# Nanobody mutations against a predicted MmcQ/YjbR family DNA-binding protein

The target was a predicted DNA-binding protein of the MmcQ/YjbR family from Nocardiopsis flavescens.

Target sequence: MKPTRFIDAALWFPEAVETEPFGPGTLVYKVCDRMFALLWAGDDPAANLKCDPLHALELRDRFTGVTPGYHMNKDHWNTVALDGTVPGDEVLEMLRDSYVLVARGLRRADRERVLAVLGDDLPESG

Starting nanobody, numbered sequentially: QVQLVESGGGLVQPGRSLRLSCAASGYDLRDFETAWYRQAPGKQRELVASIDDDDYTTYADSVKGRFTISRDNGKNTVYLQMNSLKPEDTAVYYCNVGIFNYWGQGTQVTVSS

All structures were computed rather than measured, and each change in binding reflects how a structure prediction model scored that variant's interface.

## Ile99 to Thr

Ile99, in the nanobody's CDR3, lay against target Leu38, Trp40, His71 and Met72. The Thr variant was inferior by the score, and the starting design was kept. No reliable binding mode was predicted, possibly because this design depended on the larger nonpolar side chain.

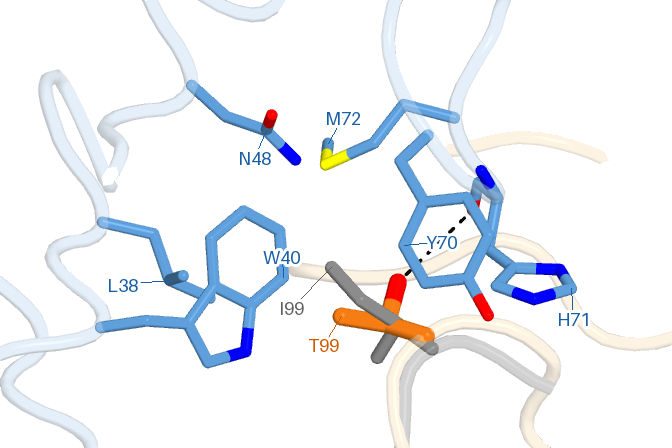
Ile99 to Thr (old side chain gray, new orange), with target residues including Leu38, Trp40, His71 and Met72 in blue. In every panel, a dashed line is a polar contact in that particular model; the text counts only contacts that most of the models share.

## Asp52 to Asn and Gly98 to Ala

Asp52 in CDR2 hydrogen-bonded to target Asn73, and the backbone of Gly98 in CDR3 to target His71. The double mutation left the score about level and was not retained. Both bonds gave way to simple contact with the same partners, while binder Ile99 reached target Tyr70, perhaps in compensation.

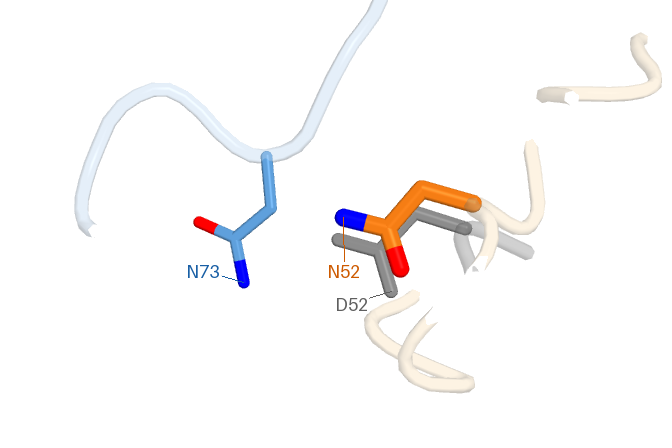
Asp52 to Asn, with target Asn73.

## Gly26 to Arg and Arg30 to Ile

In CDR1, Gly26 grazed target Pro21. Arg30 hydrogen-bonded to the backbone of target Asp33 and rested against the like-charged Arg34. This variant proved far inferior by the score and was dropped. The model could not place it reliably, and neither mutation could be blamed separately.

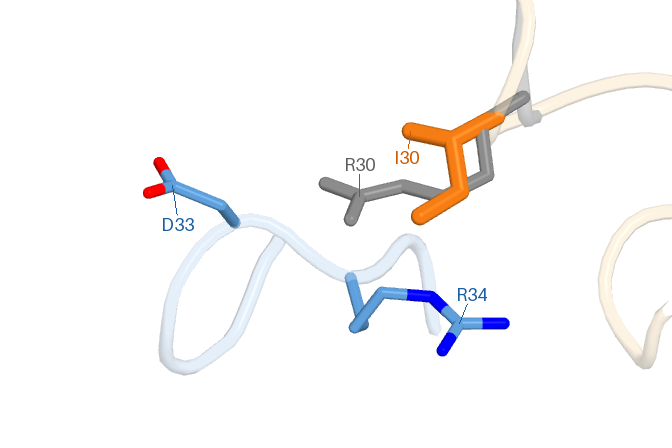
Arg30 to Ile, with target Asp33 and Arg34.

## Phe100 to Val

Phe100 in CDR3 contacted target Phe22, Thr26 and Leu38. By the score, Val was far superior, and the variant became the best design so far. Val100 touched only Phe22, but binder Ile99 now reached Phe22 too, and binder Asp53 met target Met72. Removing the bulky ring may have let the neighboring residues settle more favorably.

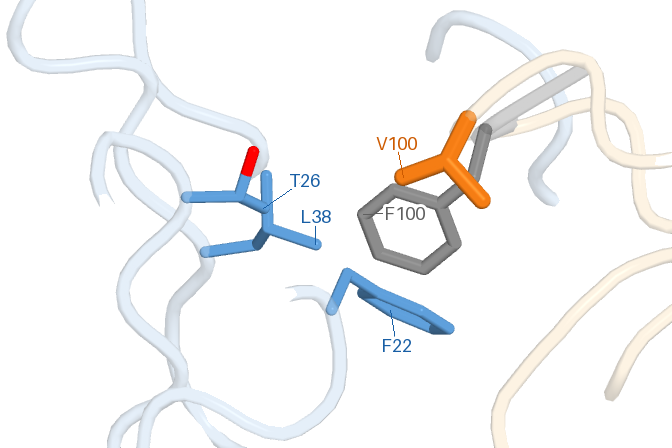
Phe100 to Val, with target Phe22, Thr26 and Leu38.

## Gly98 to Pro and Ile99 to Thr

Gly98 made its backbone hydrogen bond to target His71, while Ile99 now touched target Phe22, Leu38, Trp40, Tyr70 and His71. The pair was superior by the score, and both mutations were carried forward.

Pro98 lay against His71, and Thr99 contacted Trp40 and hydrogen-bonded to the His71 backbone. Binder Val2 and Tyr102 gained contacts with target Pro21 and Phe22, respectively, although binder Asp31 lost its salt bridge to target Lys30. Proline may have stiffened the loop in a useful shape, but its contribution was not isolated. Since Thr99 alone had lowered the starting design's score, its effect appeared to depend on its neighbors.

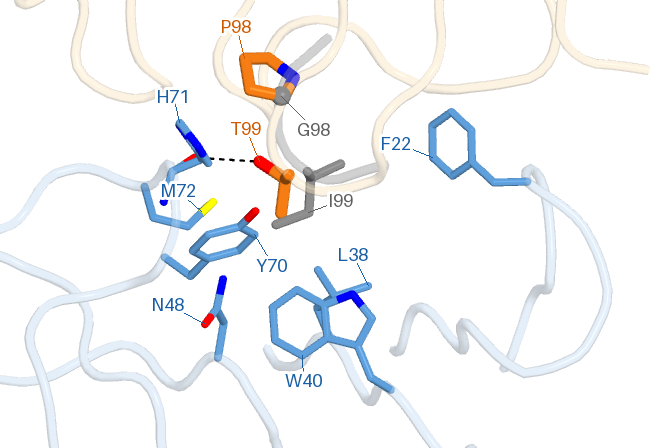
Gly98 to Pro and Ile99 to Thr, with target residues including Phe22, Trp40 and His71.

## Gly26 to Ala

Gly26 in CDR1 made only glancing contact with target Pro21. Ala was inferior by the score and was set aside. Its contact was equally marginal, so the interface offered no explanation; the loop may have needed glycine's backbone freedom.

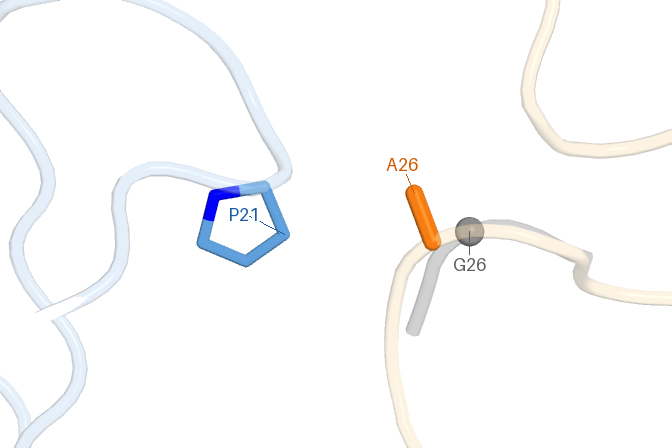
Gly26 to Ala, with target Pro21.

## Tyr102 to Phe

Tyr102 in CDR3 rested against target Phe22. The Phe variant scored about the same as the best design so far, and Tyr stayed. The ring contact persisted, suggesting that the hydroxyl contributed little.

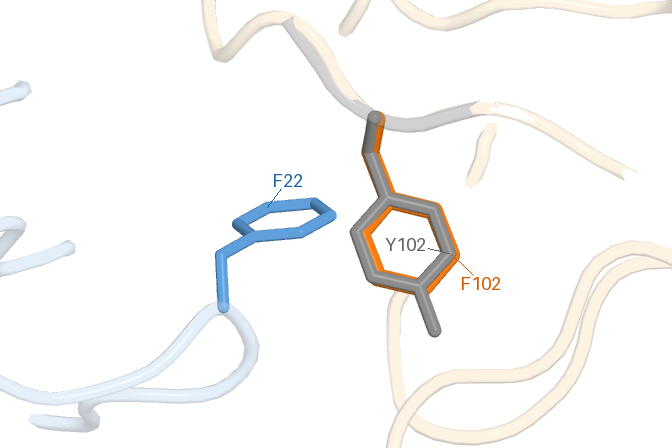
Tyr102 to Phe, with target Phe22.

## Pro98 to Leu

Pro98 sat against target His71. The score placed Leu as inferior, so Pro was kept. Leu98 still touched His71, but binder Thr99 lost contact with target Trp40, consistent with proline holding the adjacent residue in position.

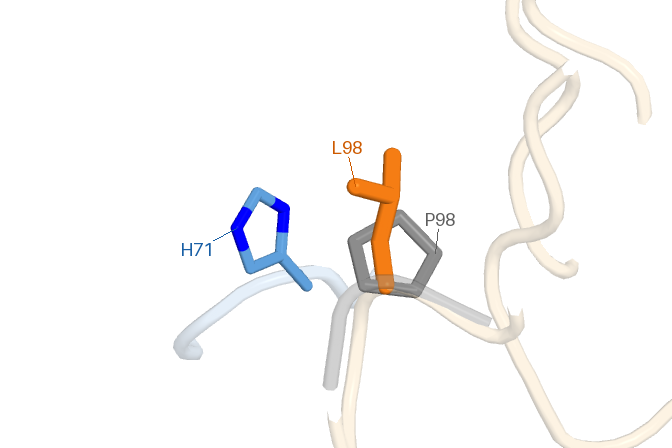
Pro98 to Leu, with target His71.

## Thr99 to Asn

Thr99 touched target Trp40 and hydrogen-bonded to the backbone of target His71. With Asn, the design was inferior by the score and went no further. Asn99 contacted target Leu38, bonded to the backbones of target Tyr70 and His71, and bonded to Trp40 through its own backbone. Binder Phe32 shifted from target Met35 to Leu38. The extra hydrogen bonds may not have repaid the cost of placing a polar amide in a largely nonpolar site.

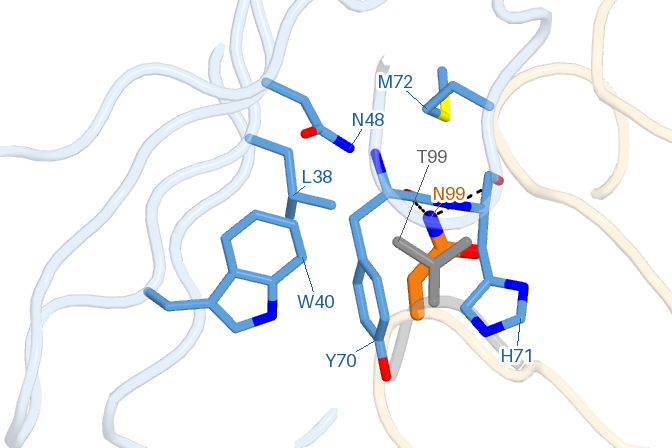
Thr99 to Asn, with target residues including Leu38, Trp40, Tyr70 and His71.

## Asp53 to Ala and Val100 to Ile

Asp53 in CDR2 touched target Met72 and hydrogen-bonded to target Trp77 and the Asn73 backbone; Val100 contacted target Phe22. Together the mutations were far inferior by the score, and neither was adopted. Ile100 still met Phe22, whereas Ala53 had no stable partner and binder Glu33 lost a hydrogen bond to target His71. The missing bonds were a plausible cause, though the larger Ile could also have contributed.

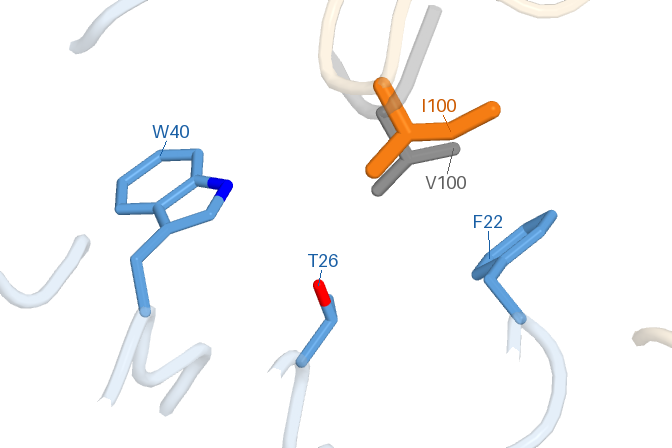
Val100 to Ile, with target Phe22, Thr26 and Trp40.

## Asp54 to Tyr

Asp54 in CDR2, originally salt-bridged to target Lys50, by now touched only target Asn73. Tyr came out superior by the score, making this variant the best design so far. Tyr54 hydrogen-bonded to Lys50 and lay against Lys50, Asn73 and target His76, while binder Tyr56 gained a hydrogen bond to target Asp75. The ring probably covered more of this polar patch while still offering the lysine a partner.

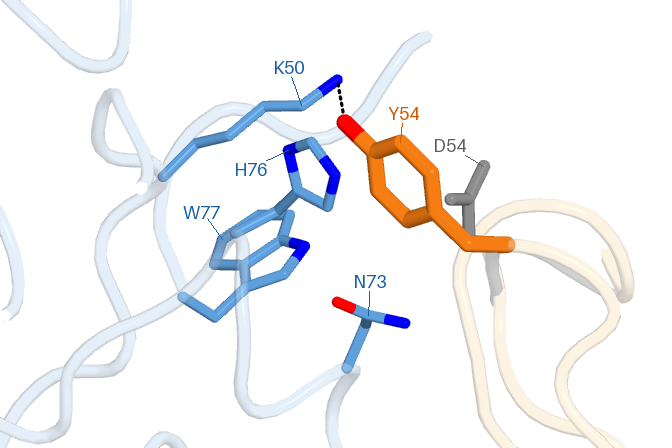
Asp54 to Tyr, with target Lys50, Asn73, His76 and Trp77.

## Thr99 to Ala

Thr99 still contacted target Trp40 and bonded to the target His71 backbone. Ala made no appreciable difference to the score, and Thr was retained. Ala99 hydrogen-bonded to Trp40 through its backbone, and binder Phe32 regained target Leu38. In this context a small residue seemed sufficient, even without a hydroxyl.

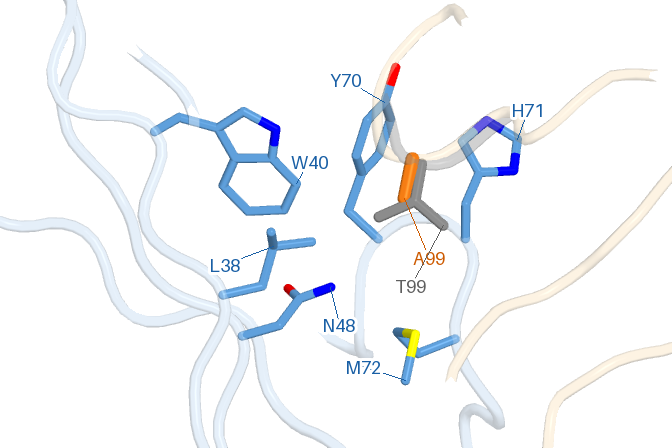
Thr99 to Ala, with target residues including Leu38, Trp40 and His71.

## Asp53 to Met

Asp53 hydrogen-bonded to target Trp77 and the backbone of target Asn73. Judged by the score, Met was inferior, and Asp remained. Met53 lay against target Met72 and Trp77 without either bond. Binder Glu33 also lost its bond to target His71, and binder Tyr54 no longer rested against target Lys50. Nonpolar contact apparently could not replace the carboxylate's anchoring role.

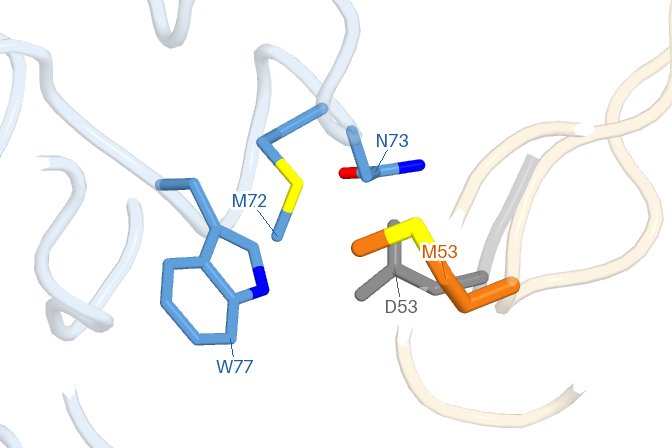
Asp53 to Met, with target Met72, Asn73 and Trp77.

## Tyr54 to Arg

Tyr54 hydrogen-bonded to target Lys50 and contacted it along with target Asn73 and His76. The Arg variant was inferior by the score and was discarded. Arg54 kept the Asn73 and His76 contacts and bonded to His76, but brought a positive charge close to Lys50. Repulsion in place of a hydrogen bond likely accounted for the decline.

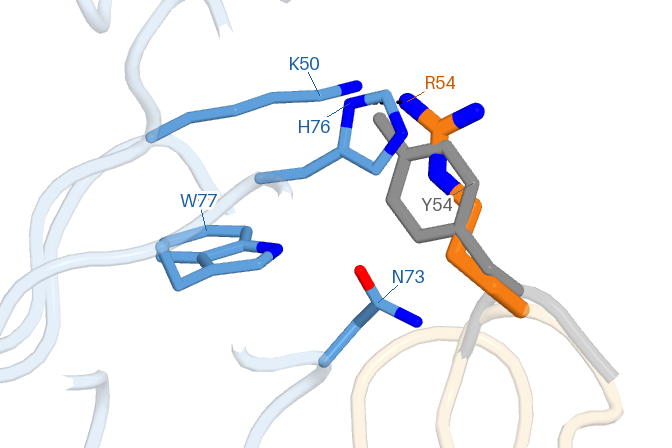
Tyr54 to Arg, with target Lys50, Asn73, His76 and Trp77.

## Tyr56 to Phe

Tyr56 in CDR2 lay against target Asn73 and hydrogen-bonded to target Asp75. The score was essentially unchanged with Phe, which was not carried forward. Phe56 preserved the Asn73 contact, so the bond to Asp75 appeared dispensable.

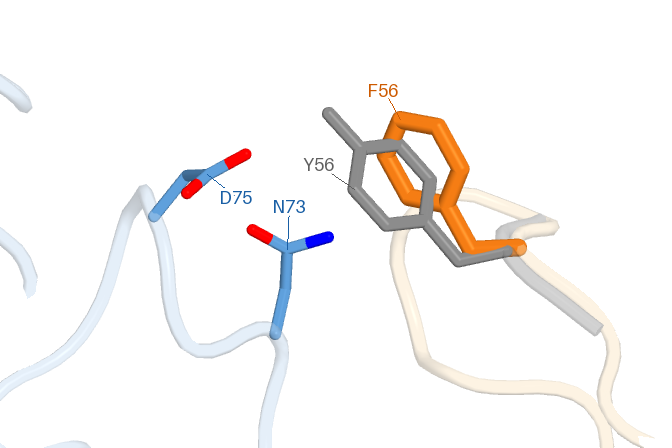
Tyr56 to Phe, with target Asn73 and Asp75.

## Asp53 to Met and Tyr56 to Asn

Asp53 bonded to target Trp77 and the Asn73 backbone, and Tyr56 engaged target Asn73 and Asp75. The combination was inferior by the score to the best design so far, which stood. Met53 again traded hydrogen bonds for contact with target Met72 and Trp77, while Asn56 only brushed Asn73. Because Met53 alone had been inferior, it could have explained the result without any effect of Asn56.

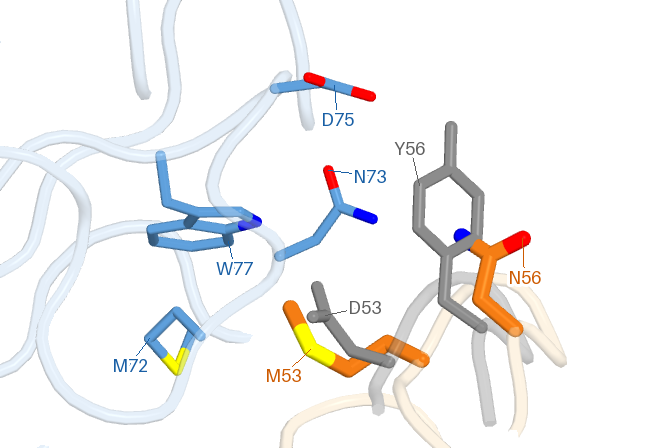
Asp53 to Met and Tyr56 to Asn, with target Met72, Asn73, Asp75 and Trp77.

## Tyr56 to Lys

Tyr56 contacted target Asn73 and bonded to target Asp75. Lys was comparable by the score and did not replace it. Lys56 scarcely reached Asn73 and formed no salt bridge with Asp75, although binder Asp28 gained one with target Lys30. Position 56 thus seemed to contribute little.

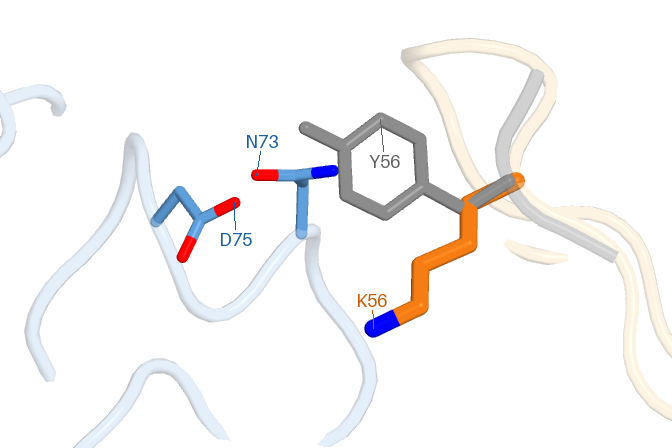
Tyr56 to Lys, with target Asn73 and Asp75.

## Final design and target preferences

The best design overall carried Asp54 to Tyr, Gly98 to Pro, Ile99 to Thr and Phe100 to Val. It was far superior to the starting nanobody by the score, and its interface was predicted with confidence.

Final sequence: QVQLVESGGGLVQPGRSLRLSCAASGYDLRDFETAWYRQAPGKQRELVASIDDYDYTTYADSVKGRFTISRDNGKNTVYLQMNSLKPEDTAVYYCNVPTVNYWGQGTQVTVSS

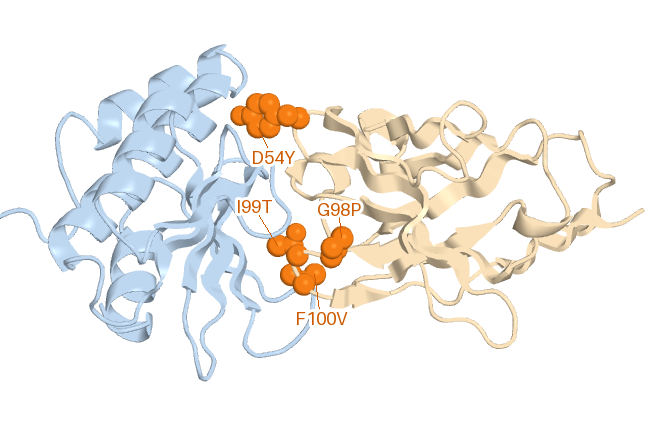
The final complex, with the target pale blue, the nanobody pale orange and the mutated side chains as orange spheres.

In CDR3, the predictions favored compact side chains: Pro98 against target His71, Thr or Ala at 99 beside target Trp40, and Val100 against target Phe22. Binder Val2, Tyr27, Phe32 and Tyr102 also surrounded Phe22, and either Tyr or Phe served at 102. In CDR2, the predictions favored Asp53 as a hydrogen-bond acceptor for target Trp77 and the Asn73 backbone, and Tyr54 as an aromatic partner able to bond to target Lys50. Position 56 tolerated both Phe and Lys.

The predictions disfavored replacing binder Gly26, a nonpolar residue at 53, a positive charge at 54, Leu at 98, Asn at 99 and the bulky Phe at 100. They also suggested choosing positions 98 to 100 together, since Thr99 fared well only once both neighbors had changed.